The target is the catalytic subunit of molybdopterin synthase from Alphaproteobacteria, an enzyme of molybdenum cofactor biosynthesis. Its binding site combines a hydrophobic helical patch, aromatic side chains on neighbouring strands, and loops with exposed backbone and charged groups.

Target sequence: MIRIQTEPLSPGEWLETFSRDRETTGAVASFTGLTRGGAGIERLVLDAYPGFTETVMEGIEAEARDRFEVQDVLAVHRWGPIGVGEPIIFVAVAAAHRRAAFEACDFLMDQFKVRAPFWKKEEGPDGVRWVEPRLQDHDDLARWAPGTL

Starting binder, a helical miniprotein of 93 residues: SSEDESYLRIAKRLKKFVKKGYLDIIKETLEEWAGFLPDLDFEDLEEFLEALENEDVSEEELAERMKYIEERAPGFMVLIQYAFKRVRAAMAQ

Co-folded model of the target and the binder:
Amino acid sequence: MIRIQTEPLSPGEWLETFSRDRETTGAVASFTGLTRGGAGIERLVLDAYPGFTETVMEGIEAEARDRFEVQDVLAVHRWGPIGVGEPIIFVAVAAAHRRAAFEACDFLMDQFKVRAPFWKKEEGPDGVRWVEPRLQDHDDLARWAPGTL
Amino acid sequence: SSEDESYLRIAKRLKKFVKKGYLDIIKETLEEWAGFLPDLDFEDLEEFLEALENEDVSEEELAERMKYIEERAPGFMVLIQYAFKRVRAAMAQ
Repeated sequence: MIRIQTEPLSPGEWLETFSRDRETTGAVASFTGLTRGGAGIERLVLDAYPGFTETVMEGIEAEARDRFEVQDVLAVHRWGPIGVGEPIIFVAVAAAHRRAAFEACDFLMDQFKVRAPFWKKEEGPDGVRWVEPRLQDHDDLARWAPGTL
Repeated sequence: SSEDESYLRIAKRLKKFVKKGYLDIIKETLEEWAGFLPDLDFEDLEEFLEALENEDVSEEELAERMKYIEERAPGFMVLIQYAFKRVRAAMAQ
């Protein structure tokens, strides 16, 4: 399941409910991404496009399910204003085996970071400024290029 | 204005990507996802894509076209930025 929301994330609660009542699952791997601060920065504002953003992320989930032996996926990404130290993304993967759970979780995080349609909102004195994605995030994608294991 | 300058900056990037051979990725992305914008006029999109393909169309004209479309169909610039993500992913391969 893919969700986006402006409300705070509940990673601990979701990990517990996601892990419950599974008979054939041998591993659950999860990741909680936090908003990092620096040099007086107190919050991040992210834009998304509801409907569109989830649809792109669901396609990425389908790629992970095709590539790895996973049984279930939960990913919740926050958008809007997010304070420093607050969770911004939670991903959980259930699989029969540890390796598939960890690798799929890591793959999803790499792909979401670069490909998911979220943008930093920059507001100048004259209005909205349109910002390009950063190139550094694409080096992580090369790790998962076709034919790479 | 700062907003107008950002449209021009995006138009310059579009022309640079087209010169590098990424027009098809940009067109495919915009056409594939245009349906998420209920207010997007198909004729406006076709005219924009023709202008993007035409090397004689200035960056200023592309910026004006993007601003015009965005004002009538909010979210068009989101699709442009998403097309940039797709191009940059292809460049990394």

All structures and outcomes here are computed predictions, and none comes from an assay. Mutations are always in the binder. Each mutant is built on and compared with the reference, the best design up to that point.

## Mutant 1: position 7

p.Tyr7Asn ranks lower than the starting design. In helix 1, Tyr7 rests against target Trp130, and the mutant cannot be placed with confidence. A short amide is probably a poor substitute for a ring beside an indole.

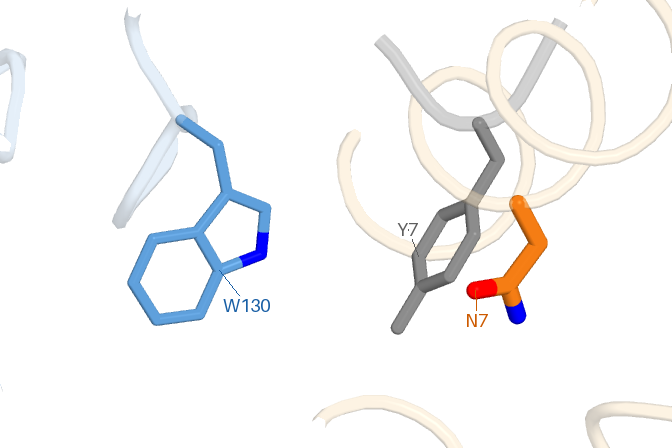
p.Tyr7Asn beside target Trp130, with the old side chain gray, the new one orange and target residues blue. In every panel, a dashed line is a polar contact in that particular model; the text goes by what most predictions agree on, which may be fewer bonds.

## Mutant 2: position 33

p.Trp33Glu is predicted to be deleterious. From helix 2, Trp33 covers target Phe52, Thr55 and Val56. Glutamate yields no reliable model, plausibly because it puts a charge on a largely nonpolar patch.

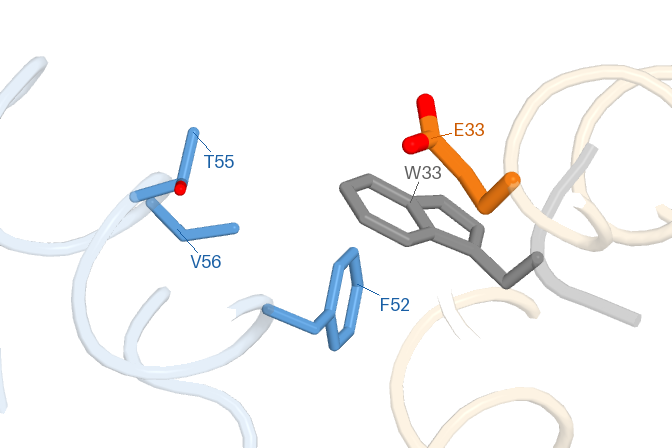
p.Trp33Glu with target Phe52, Thr55 and Val56.

## Mutant 3: positions 75, 84 and 89

With p.Gly75Arg/p.Phe84Leu/p.Ala89Glu, the modelled interface deteriorates sharply. Loop residue Gly75 grazes target Tyr49. In helix 5, Phe84 meets target Glu132 and Pro133, while Ala89 skims target His138 and Leu141. Two small residues become larger and charged, but the mutant's placement is uncertain and no mutation can be singled out.

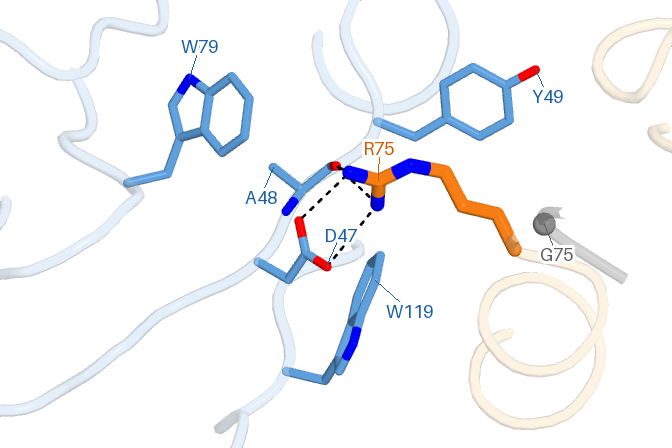
p.Gly75Arg amid target Asp47, Ala48, Tyr49, Trp79 and Trp119.

## Mutant 4: positions 9, 78 and 88

p.Arg9Tyr/p.Val78Leu/p.Arg88Lys ranks lower. Arg9 in helix 1 hydrogen-bonds to the backbone of target Trp130, though it lies near the like charge of target Arg129. In helix 5, Val78 sits against target Tyr49, Phe52 and Trp119, and Arg88 forms a salt bridge with target Glu132. Any benefit from removing the repulsion is hidden, and no dependable model emerges to show why.

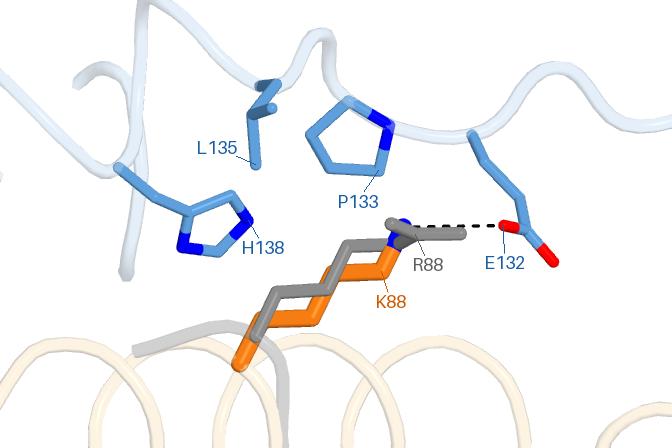
p.Arg88Lys with target Glu132, Pro133, Leu135 and His138.

## Mutant 5: position 85

p.Lys85Asn ranks far higher and becomes the reference. Lys85, in helix 5, hydrogen-bonds to the backbone of target Val114 and Ala116 and touches target Pro133. Asparagine keeps those bonds, adds one to the backbone of target Arg115, and nestles against Val114 and Arg115. A compact, neutral amide seems to suit this backbone better than a long cation.

Helix 1 also adjusts. Ser2 gains a hydrogen bond to the backbone of target Val128, and Tyr7 moves from target Trp130 to Trp119. Glu5 now pairs with target Arg129, which binder Arg9 no longer approaches closely.

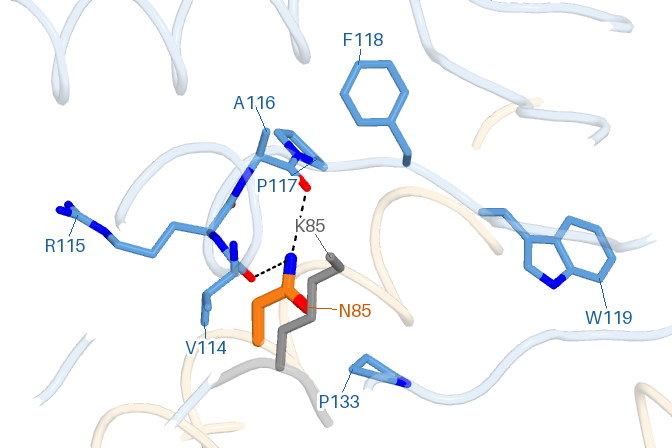
p.Lys85Asn with target Val114 to Trp119 and Pro133.

## Mutant 6: positions 36, 75 and 81

p.Phe36Tyr/p.Gly75Ala/p.Gln81Asn is predicted to be strongly deleterious. Phe36 in helix 2 lies over target Gly51, Phe52 and Thr55, and Gly75 sits at the margin. Gln81 in helix 5 contacts target Phe118 and Trp119 and hydrogen-bonds to target Trp130. A shorter amide might fall out of reach, but with no trustworthy model the added hydroxyl and methyl remain suspects too.

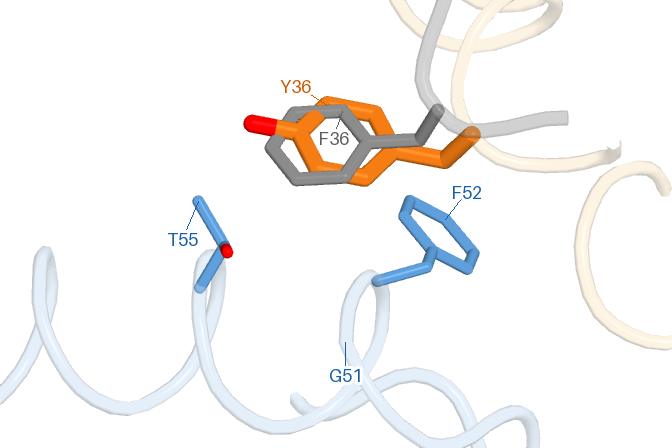
p.Phe36Tyr beside target Gly51, Phe52 and Thr55.

## Mutant 7: positions 5, 13 and 36

The modelled interface deteriorates with p.Glu5Asn/p.Arg13Leu/p.Phe36Ile. Helix 1 gives up its salt bridges, from Glu5 to target Arg129 and from Arg13 to target Glu132, although Leu13 still touches target Trp130. Ile36 keeps target Phe52 but trades Gly51 and Thr55 for Tyr49, and binder Trp33 slips off target Val56. Both charge pairing and hydrophobic cover could account for the decline.

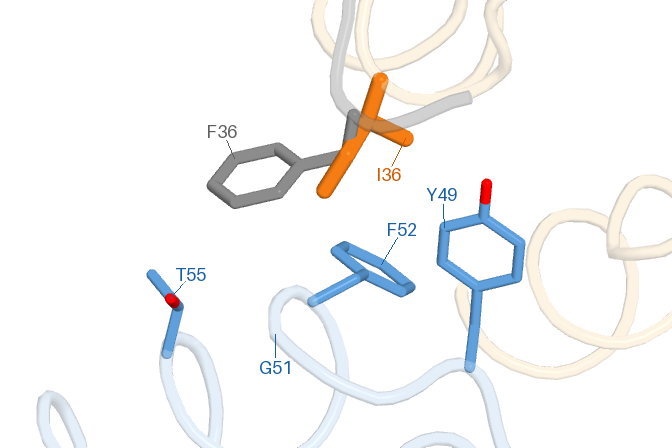
p.Phe36Ile with target Tyr49, Gly51, Phe52 and Thr55.

## Mutant 8: position 85

p.Asn85Trp ranks far lower. Asn85 bonds to the target backbone from Val114 to Ala116, whereas the mutant has no well-defined placement. A bulky indole probably cannot fit there or reproduce the amide's hydrogen bonds.

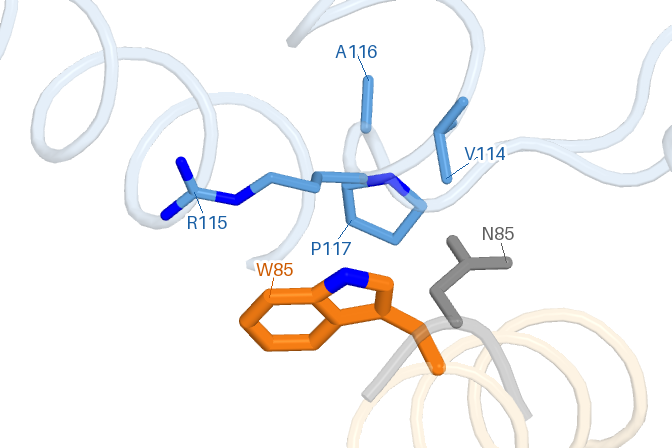
p.Asn85Trp against target Val114, Arg115, Ala116 and Pro117.

## Mutant 9: position 84

p.Phe84Pro is predicted to be highly deleterious. Phe84 leans on target Trp130 in the reference, and the mutant gives no credible complex. Proline lacks a backbone NH and likely distorts helix 5, which carries much of the interface.

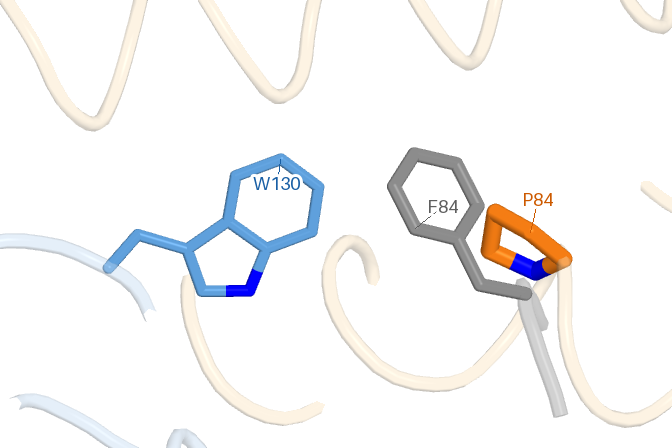
p.Phe84Pro near target Trp130, with the mutant laid onto the reference's pose.

## Mutant 10: positions 10, 74 and 77

p.Ile10Leu/p.Pro74Ala/p.Met77Tyr ranks much lower. Ile10 in helix 1 contacts target Trp119 and Trp130, Met77 in helix 5 contacts target Trp119, and loop residue Pro74 just brushes target Tyr49. Altered shapes around the tryptophans or a looser loop could be responsible, but the model is too uncertain to say.

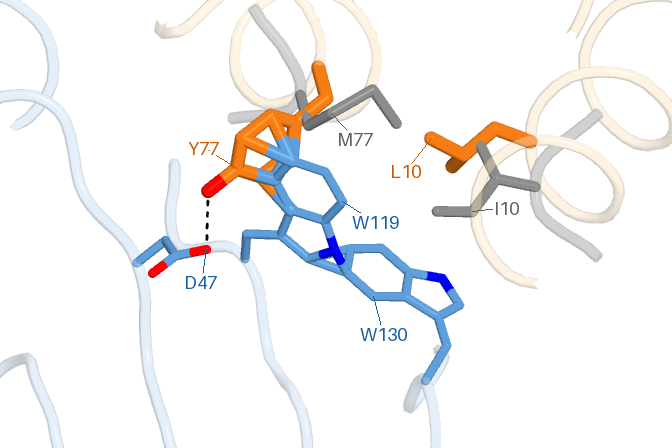
p.Met77Tyr and p.Ile10Leu with target Asp47, Trp119 and Trp130.

## Mutant 11: position 84

p.Phe84Met is predicted to be beneficial and is carried forward. Methionine touches target Trp130 just as phenylalanine does, while binder Asn85 loses its hold on target Arg115 and Ala116. The contacts do not explain the gain, though a flexible, helix-friendly side chain may settle more easily against the indole.

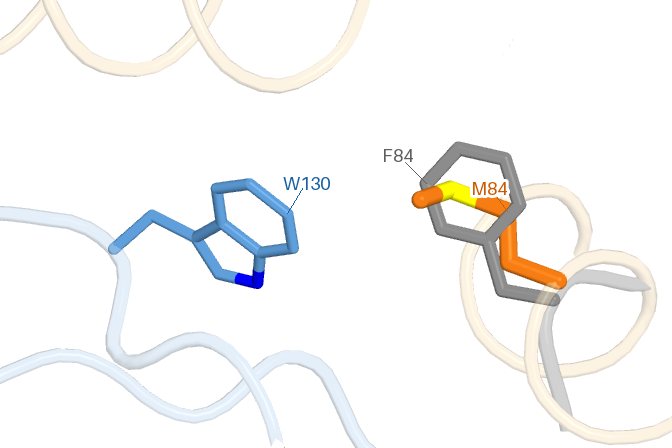
p.Phe84Met beside target Trp130.

## Mutant 12: position 88

With p.Arg88Leu the modelled interface deteriorates. Leucine keeps contact with target Pro133 and adds target His138, but cannot form arginine's salt bridge to target Glu132. Binder Ser2 and Gln81 also lose packing with target Gly127 and Trp130, respectively. The charge pair appears to be worth more than the extra nonpolar contact.

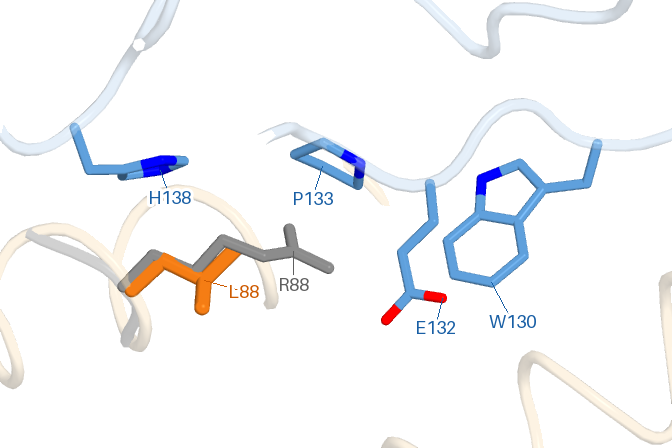
p.Arg88Leu with target Trp130, Glu132, Pro133 and His138.

## Mutant 13: positions 65, 78 and 82

p.Arg65Lys/p.Val78Ile/p.Tyr82Phe ranks lower. Position 65, in helix 4, has no persistent target contact with either residue. Ile78 keeps valine's contacts with target Asp47, Ala48, Phe52 and Pro117 and extends to Tyr49, Phe118 and Trp119. In helix 5, Phe82 meets target Phe52, Val56 and Pro117, as tyrosine does. Broader contact brings no net gain, and the cause is unresolved.

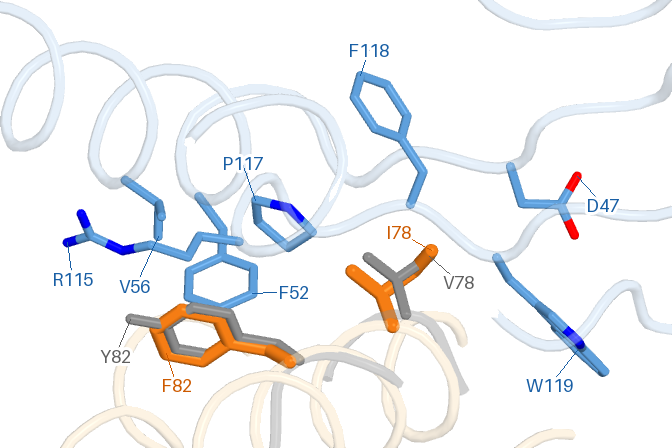
p.Val78Ile and p.Tyr82Phe among target residues including Asp47, Phe52, Val56, Pro117 and Trp119.

## Mutant 14: positions 2, 13 and 77

p.Ser2Leu/p.Arg13Asn/p.Met77Val is predicted to be severely deleterious. At the start of helix 1, Ser2 touches target Gly127 and bonds to the backbone of target Val128. Arg13 pairs with target Glu132, and Met77 reaches target Trp119. A hydroxyl, a charge and some nonpolar reach disappear together, and the mutant cannot be positioned reliably.

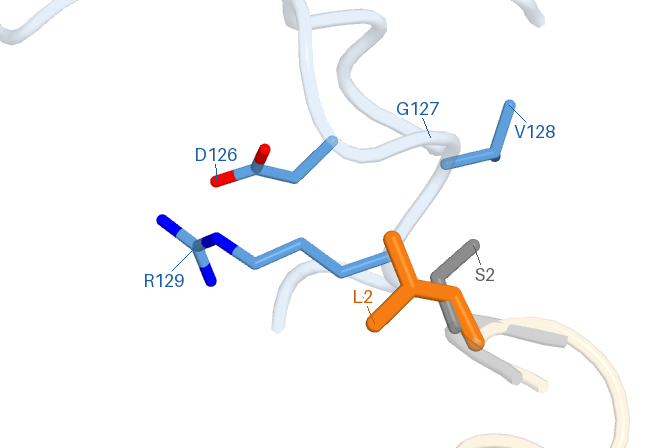
p.Ser2Leu beside target Asp126, Gly127, Val128 and Arg129.

## Mutant 15: position 77

p.Met77Trp ranks far lower. The indole keeps methionine's contact with target Trp119 and adds Trp130, and binder Val78 also reaches target Trp119. Helix 1, however, loses the Ser2 contact with target Gly127, the Ser6 bond to the backbone of target Trp130, and the Tyr7 contact with target Trp119. The larger ring seems to displace that helix.

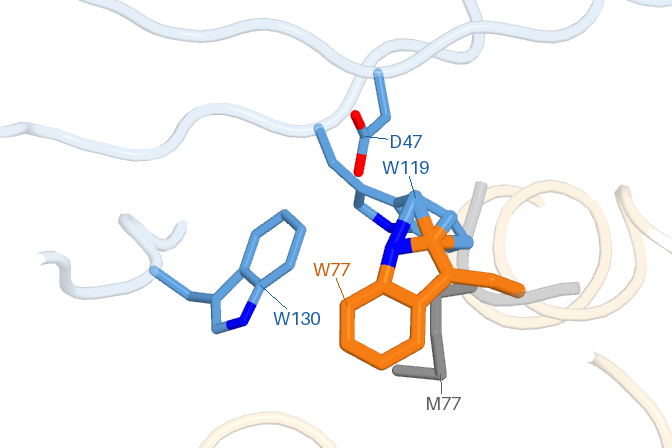
p.Met77Trp with target Asp47, Trp119 and Trp130.

## Mutant 16: positions 37, 82 and 89

The modelled interface improves with p.Leu37Phe/p.Tyr82His/p.Ala89Val, which becomes the reference. In the loop after helix 2, Phe37 keeps leucine's contact with target Tyr49 and adds Phe52. His82 retains tyrosine's partners, target Phe52, Val56 and Pro117. Where Ala89 only skims target Leu141, valine sits against both it and target Arg115. Fuller packing at the edges is a plausible cause, though no mutation is tested alone.

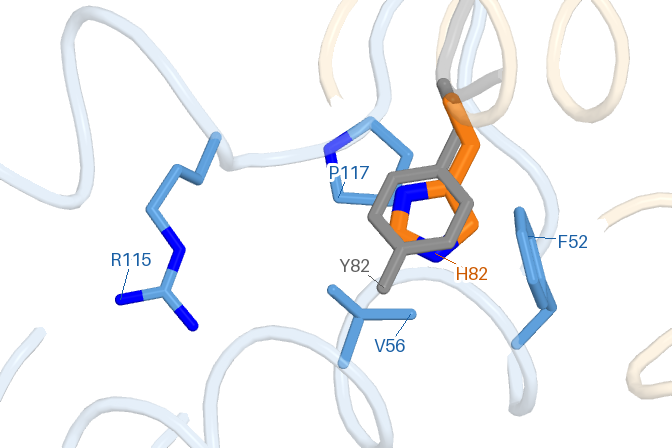
p.Tyr82His with target Phe52, Val56, Arg115 and Pro117.

## Mutant 17: positions 78, 84 and 88

p.Val78Trp/p.Met84Ile/p.Arg88Thr ranks much lower. Trp78 extends valine's footprint to target Tyr49, Trp119 and Trp130, but Ile84 lacks methionine's contact with target Trp130. Thr88 touches target Val114 and His138 and gives up the salt bridge to Glu132. Binder Ser2 loses its contacts with target Gly127 and Val128, and Tyr7 switches from target Trp119 to Trp130. Crowding, the missing charge and β-branched residues in a helix could all contribute.

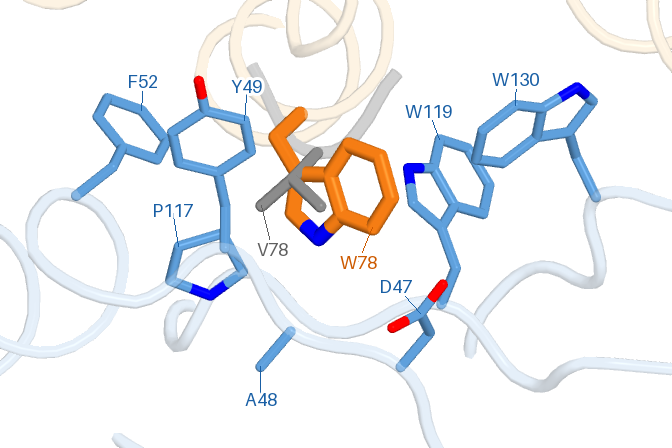
p.Val78Trp amid target Asp47, Ala48, Tyr49, Phe52, Pro117, Trp119 and Trp130.

## The resulting design

Mutant 16 is the best overall. It carries p.Leu37Phe/p.Tyr82His/p.Phe84Met/p.Lys85Asn/p.Ala89Val, ranks far higher than the start, and has a confidently predicted interface.

Final sequence: SSEDESYLRIAKRLKKFVKKGYLDIIKETLEEWAGFFPDLDFEDLEEFLEALENEDVSEEELAERMKYIEERAPGFMVLIQHAMNRVRVAMAQ

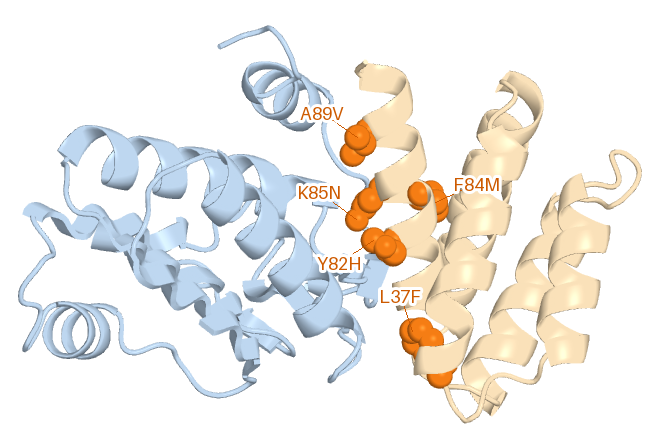
The final complex, with the target pale blue, the binder pale orange and side chains that differ from the start as orange spheres.

## What the predictions favor

The predictions favor aromatic cover for the target's Tyr49, Phe52, Thr55 and Val56 patch, supplied by binder Trp33, Phe36, Phe37 and His82, with a compact Val78 alongside. Target Trp119 and Trp130 are well served by binder Tyr7, Ile10, Gln81 and flexible methionines at 77 and 84. At binder position 85, a small amide facing the backbone around target Val114 gives the largest predicted gain.

At the rim, the favored design pairs binder Arg88 and Arg13 with target Glu132, and binder Glu5 with target Arg129. Only the Arg88 pairing is probed alone.

Single mutations argue against a short polar residue at binder position 7, an acid at 33, tryptophan at 77 or 85, proline at 84 and leucine at 88. Larger residues at 78 appear only in lower-ranking combinations, so that warning is tentative. Added bulk near the target's tryptophans is best avoided when it costs helix 1 its contacts.